# A nanobody against the loops of cytochrome c-552

This site on bacterial cytochrome c-552 offers no charged side chain to pair with. It is made of small nonpolar residues, prolines, a phenylalanine and neutral polar groups, many of them in loops, so a binder has to cover a greasy surface without stranding the polar atoms within it.

Target sequence: MRRLLPFIFLAGLFALGQSPGAKLYSANCQSCHQATGQGIPGAFPPLTHLDKVVQAKGGREYLIRVVLYGLQGPLTVEGKTYNGVMPPFRQLKDEEVANLLNHVLATFAKSKAKPITAQEVKAQRAKPLSPQEVLKSRPPVK

Starting nanobody: DVQLQESGGGLVQAGGSLRLSCAASGSVSSILMMGWWRQAPGKEREFVARILNDGDTILADSVKGRFTISIDSAENTLALQMNRLKPEDTAVYYCFAIRSRVYWGQGTQVTVSS

A model of the two together, with the target as the first chain:
């Protein structure tokens, strides 16, 4: 039983769980969207549907805008309406926004989409929108 | 920056009432959302209620009909009126606010005895 040691396995798991995107999610998003991105019914939408969003035309740009500029107003996620406010996170660097979104998409939405790039974030930072205008730019998904 | 300070917690018998307050100071005119979360020992934080700057409110299903959230604009204070309290409502209650980021208070203990 020399190295059936959970400590080595736990050390590896701990290192995996400390990715930059996971840290950014924990610090900025988890209190509202919860540990597994499940949200809170009626108050904060789940993040598990975002594969459909990111795959839609304009969806990558939309998700970047949501993080940069926030989101305000009613939106329907899988037949349920959410009316709320998501704050902007403009203070995050372009690479940090990309890392955060890629963590959310891979981990909670199980998306196979190409990773969001810092260049895509930079492009959206040049086009500021109000949180209401961001909502209007949402691609047609449920 | 926003600073949040909770008060009004304490010990109460089941069926009783408490009113929590959260005083907001700093850049309060630009706050977009305020609300309450709670944490019982050994559990994750649980959403209780939130109110938007336009007055729209949502309460968690577990507290609907018993709790009311409101803002006193004269004192820049958020309130949570908690009626018909149950032992399951025992937790530390945290005020939060959203402006440029999420701000949290230090929490106030509510204990409901059977």
């Amino acid at each position: 039983m020399r190295r059936l040691l959970p400590f080595i396995f736990l050390a590896g798991l701990f290192a995996l769980g400390q990715s930059p995107g996971a840290k950014l999610y924990s610090a900025n998003c988890q209190s509202c969207h919860q540990a597994t991105g499940q949200g809170i019914p009626g108050a904060f939408p789940p993040l598990t549907h975002l594969d459909k969003v990111v795959q839609a035309k304009g969806g990558r740009e939309y998700l970047i805008r949501v993080v940069l500029y926030g989101l305000q107003g009613p939106l329907t996620v899988e037949g349920k309406t959410y009316n709320g406010v998501m704050p902007p996170f403009r203070q995050l660097k372009d690479e940090e926004v990309a890392n955060l979104l890629n963590h959310v998409l891979a981990t909670f939405a199980k998306s196979k989409a190409k990773p969001i790039t810092a260049q895509e974030v930079k492009a959206q930072r040049a086009k500021p929108l109000s949180p209401q205008e961001v909502l209007k730019s949402r691609p047609p998904v449920k | 920056d926003v600073q949040l300070q909770e008060s009004g917690g304490g010990l109460v018998q089941a069926g009783g009432s408490l009113r929590l307050s959260c005083a907001a100071s700093g850049s309060v005119s630009s706050i977009l959302m305020m609300g309450w979360w709670r944490q019982a020992p050994g559990k994750e934080r649980e959403f209780v209620a939130r109110i938007l700057n336009d007055g729209d409110t949502i309460l968690a299903d577990s507290v609907k009909g018993r709790f009311t959230i409101s803002i006193d604009s004269a004192e820049n204070t958020l309130a949570l009126q908690m009626n018909r309290l149950k032992p399951e409502d025992t937790a530390v209650y945290y005020c939060f606010a959203i402006r440029s980021r999420v701000y949290w208070g230090q929490g106030t203990q509510v204990t409901v005895s059977s």

Every structure and change in binding described here was computed, and none was measured. Numbering runs sequentially along each chain rather than following an antibody scheme. Each candidate was made by mutating the running best, initially the starting nanobody.

## The nonpolar patch at target F44, V85 and P87

The first candidate combined M to I at position 33 in CDR1 with S to W at position 100 in CDR3. M33 had rested against target F44 and V85, while S100 grazed target P88. The modelled interface deteriorated, and neither mutation was kept. No reliable pose emerged; lost reach at 33 or added bulk at 100 could have been responsible.

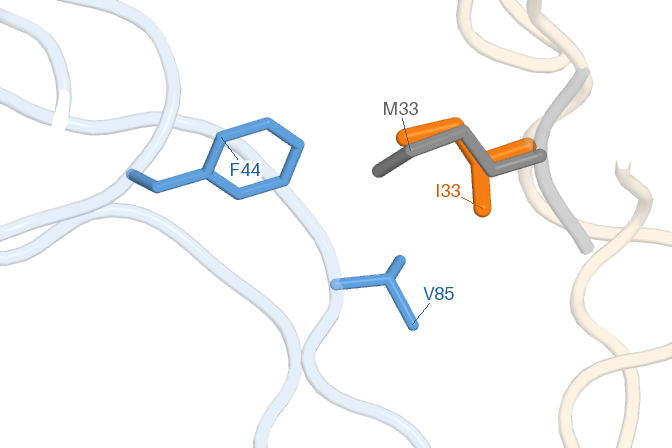
M to I at position 33 beside target F44 and V85, with the old side chain gray, the new one orange and target residues blue. These views use one predicted model apiece and draw its polar contacts as dashes; the text goes by what most predictions agree on, which may be fewer bonds.

Next came R to N at position 50 in CDR2 and I to Y at position 98 in CDR3. R50 had hydrogen-bonded to the backbone of target N83, and I98 lay against target P87. This pair also made the modelled interface deteriorate. The binder could not be placed with confidence, though asparagine may have been too short or tyrosine too large.

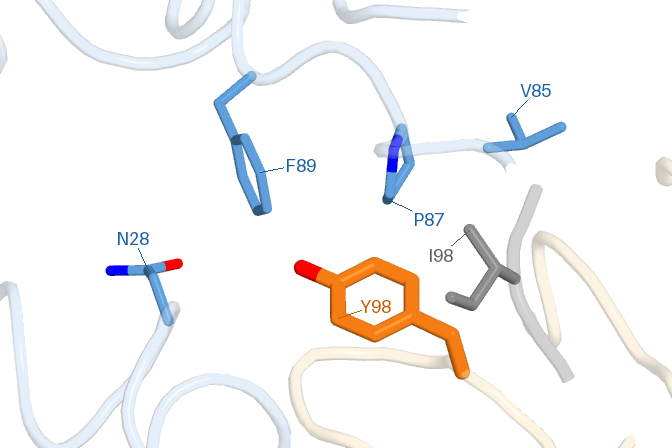
I to Y at position 98, with target N28, V85, P87 and F89.

## CDR2 and the loop at target G42 and A43

Within CDR2, N to G at position 53 accompanied I to T at position 58. N53 had no lasting contact, whereas I58 leaned on target G42 and A43. The modelled interface was essentially unchanged, so the starting design stayed. T58 retained the packing and added a hydrogen bond to the backbone of target G42, which perhaps only repaid the cost of stripping water from its hydroxyl.

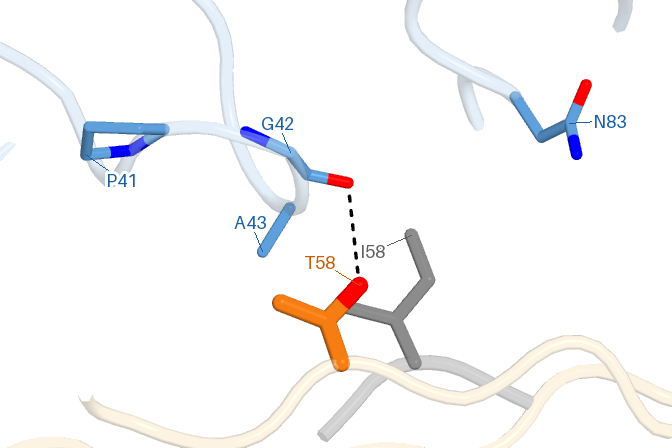
I to T at position 58, with target P41, G42, A43 and N83.

Another candidate paired S to L at position 29, a CDR1 site with no steady target contact, with I to V at position 58, against target G42 and A43. The modelled interface improved greatly, and this became the running best. L29 made no steady contact, and V58 kept the same partners. Binder R50 now packed against target A43 and hydrogen-bonded to the backbone of G42, while framework W37 lost target C32. The smaller valine may have let R50 settle onto the loop, but an indirect effect of L29 could not be excluded.

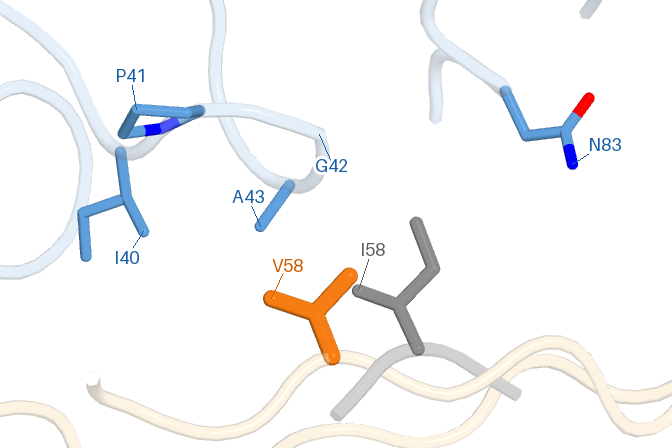
I to V at position 58, with target I40, P41, G42, A43 and N83.

## Around the strand at target N83 and V85

D to G at position 56 in CDR2 was tried with I to V at position 98. D56 had brushed target N83, and I98 now covered target V85 and P87. The modelled interface deteriorated sharply. With no trustworthy pose, this candidate alone could not show which mutation mattered.

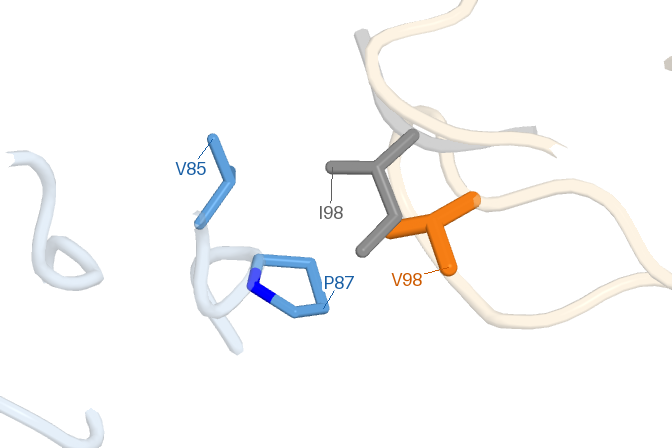
I to V at position 98, with target V85 and P87.

The light contact with target N83 was then altered alone, by D to E at position 56. A large deterioration of the modelled interface followed. E56 packed against and hydrogen-bonded to target N83, and framework F47 gained target A43. However, binder W37 lost a hydrogen bond to the backbone of target S31, R50 lost target A43, and I98 lost target V85. The longer side chain may have won its bond by shifting the whole binder.

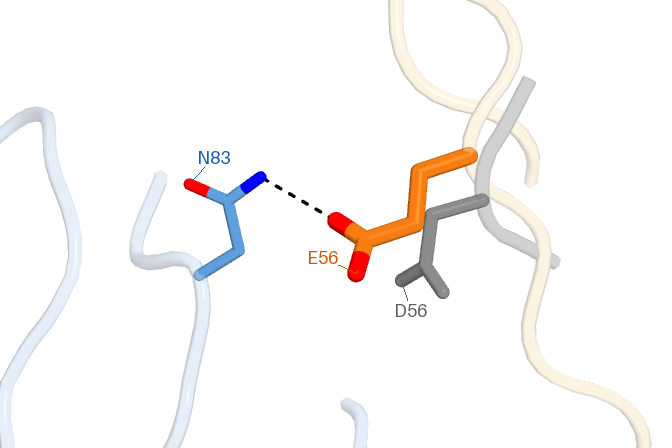
D to E at position 56, with target N83.

M to V at position 33 changed the residue lying on target F44 and V85. The modelled interface deteriorated severely, and the pose was uncertain. Like isoleucine earlier, valine branches close to the backbone and probably could not reproduce methionine's flexible reach.

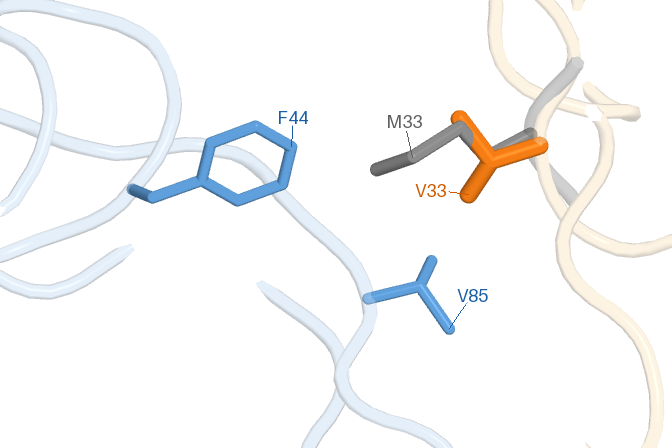
M to V at position 33, with target F44 and V85.

D to G at position 56, now by itself, removed the side chain that skimmed target N83. Here the modelled interface deteriorated markedly, so this mutation could have sufficed to sink the earlier pair. G56 had no steady contact, and binder R50 lost target A43, although W37 and F47 gained target C32 and A43, respectively. Both replacements at 56 cost R50 that packing, suggesting that aspartate helped position the arginine.

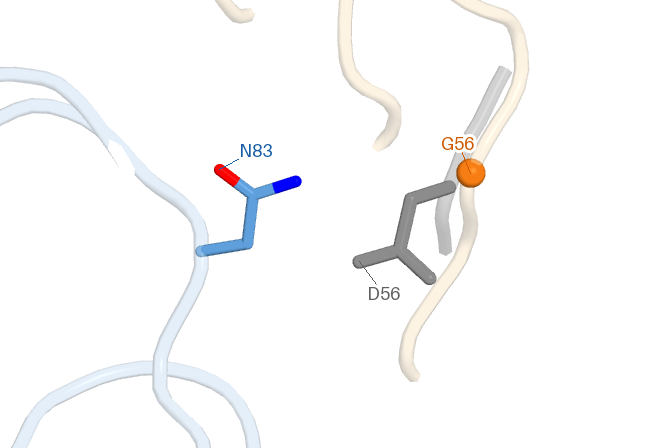
D to G at position 56, with target N83.

M to Q at position 33 put a polar side chain of similar length where methionine met target F44 and V85. The modelled interface deteriorated, though less than with valine. Q33 only grazed target F44, G84 and V85, while binder F47 gained target A43 and L52 gained target G84. The position seemed to need nonpolar character as well as length.

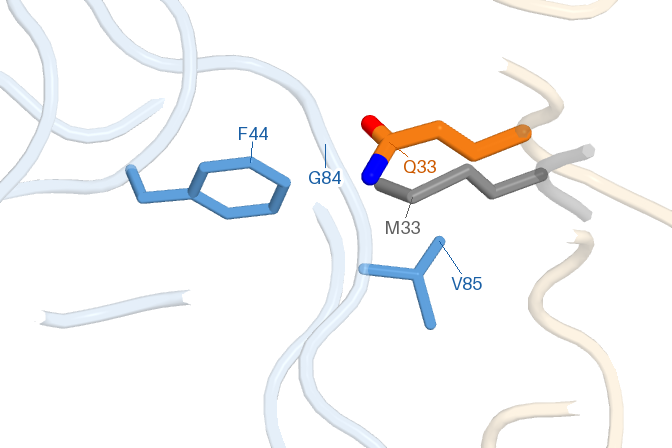
M to Q at position 33, with target F44, G84 and V85.

In CDR2, R to Y at position 50 came with D to N at position 54. R50 had engaged target G42 and A43, and D54 lightly touched target N83. The modelled interface deteriorated heavily, again leaving the running best in place. Y50 packed against target A43 and F44 and hydrogen-bonded to the A43 backbone, while N54 had no stable partner. Among other shifts, binder M33 traded target F44 for G84, and W37 lost its bond to target S31. The ring may have displaced methionine, although the two mutations were not separated.

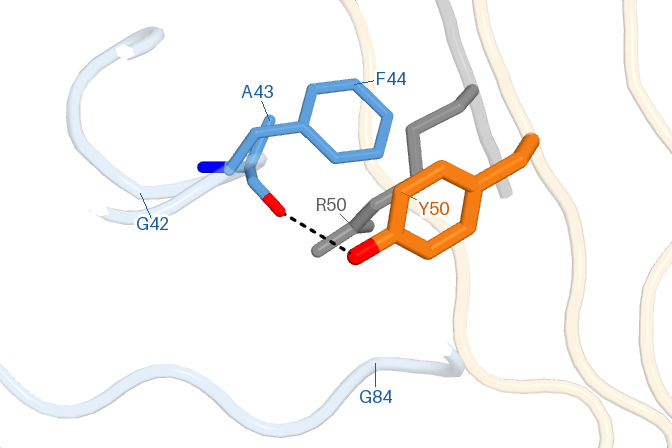
R to Y at position 50, with target G42, A43, F44 and G84.

## CDR3 and the surrounding contacts

R to S at position 99 was combined with S to D at position 100, both in CDR3. R99 had no persistent contact, and S100 just reached target P88. The modelled interface improved, and both mutations joined the running best. S99 brushed target P87 and P88, and D100 brushed P88. Binder W37 gained packing on target S31, while I98 lost target V85. These small changes did not clearly explain the gain.

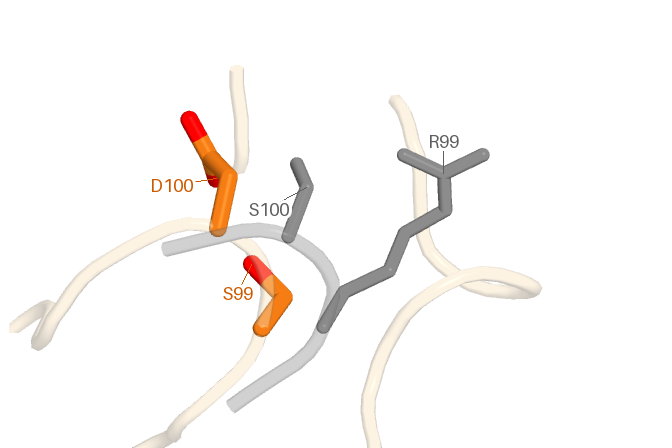
R to S at position 99 and S to D at position 100, with no target residue near enough to draw.

The following candidate carried L to F at position 32 in CDR1 and V to A at position 102 in CDR3. L32 had sat against target Q72 and V85, with V102 at the edge of target P87. The modelled interface deteriorated steeply, and the pair was dropped. No dependable pose was found, leaving crowding by the ring or lost support for CDR3 as possibilities.

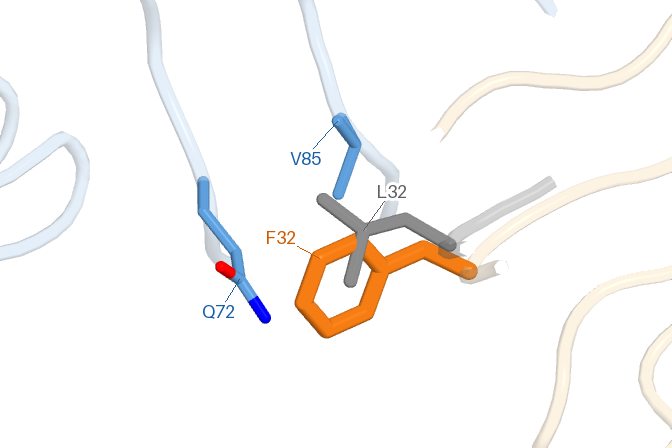
L to F at position 32, with target Q72 and V85.

L to I at position 32 and I to V at position 98 reshaped the contacts with target Q72 and V85 and with target P87, respectively. Deterioration of the modelled interface was again large, with no convincing placement of the binder. The packing may have depended on exact shape, but neither mutation was tested alone.

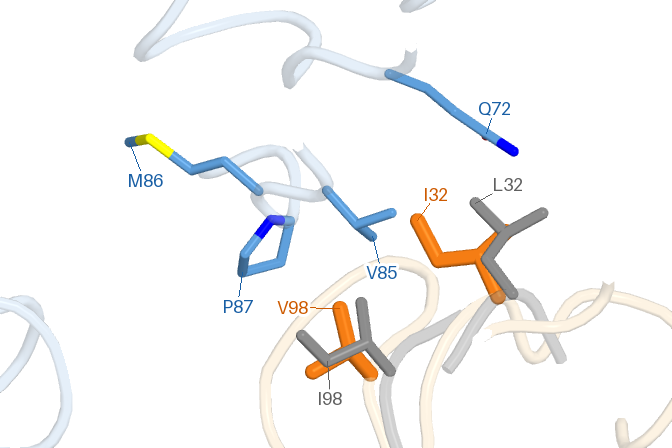
L to I at position 32 and I to V at position 98, with target Q72, V85, M86 and P87.

V to K at position 102 replaced a side chain in glancing contact with target P87. The modelled interface improved, making this the running best. K102 packed against target P87 and hydrogen-bonded to the backbone of target N28, while binder I98 regained target V85. Lysine probably suited the spot because its methylenes could lie along the proline while its amine reached a carbonyl.

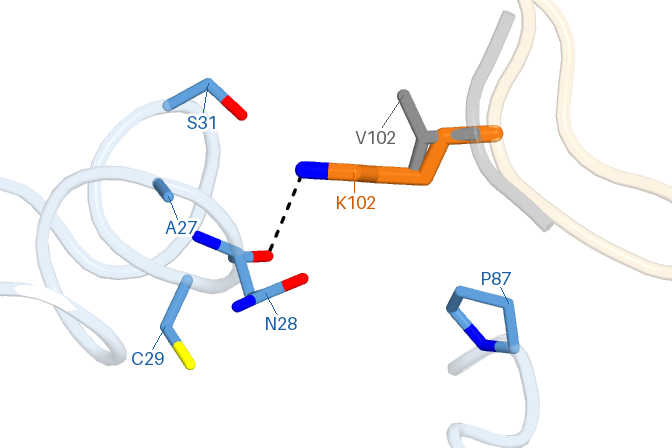
V to K at position 102, with target A27, N28, C29, S31 and P87.

R to E at position 50 was paired with F to Y at position 96 in CDR3. R50 had bonded to the backbone of target G42 and rested on A43, while F96 scarcely met target C32. The modelled interface deteriorated greatly, and neither mutation was retained. The pose was unresolved, but glutamate cannot donate arginine's hydrogen bond, which may have contributed.

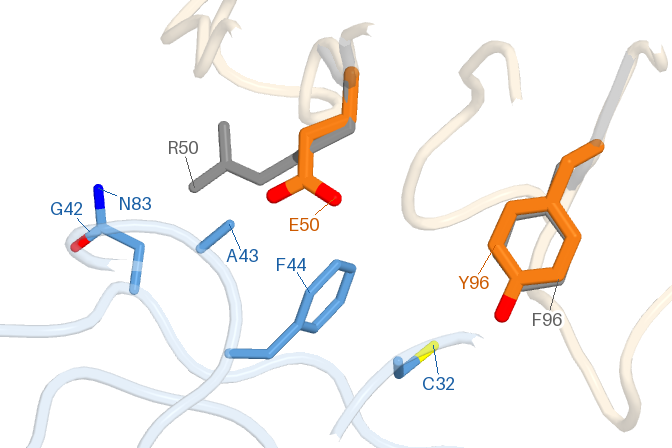
R to E at position 50 and F to Y at position 96, laid onto the earlier design's pose, with target C32, G42, A43, F44 and N83.

## The whole interface

The best design overall carried L29, V58, S99, D100 and K102. Its modelled interface was confidently predicted and had improved greatly over the start.

Final nanobody: DVQLQESGGGLVQAGGSLRLSCAASGSVLSILMMGWWRQAPGKEREFVARILNDGDTVLADSVKGRFTISIDSAENTLALQMNRLKPEDTAVYYCFAISDRKYWGQGTQVTVSS

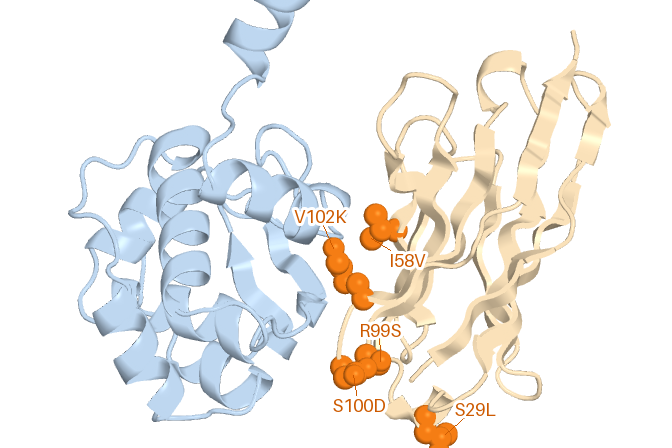
The final complex, with the target pale blue, the binder pale orange and side chains that differ from the start as orange spheres.

The predictions favored a nonpolar core of binder L32, M33 and I98 over target F44, V85 and P87, with the clearest evidence for a long, unbranched, nonpolar side chain at 33. Framework W37, F47 and W104, never varied, supplied aromatic cover for target S31, I40 and F44.

Around that core, they favored long donors reaching the target backbone, R50 to target G42 and K102 to target N28. They also favored the short acid D56, which in the final model hydrogen-bonded to target N83. Compact V58 with L29, and small polar S99 with D100, were supported only as pairs.

The predictions argued against branched or polar replacements at 33, lengthening or removing the side chain at 56, and every combination that replaced L32, R50 or I98. A new hydrogen bond alone was no assurance of better predicted binding, especially when established contacts were lost elsewhere.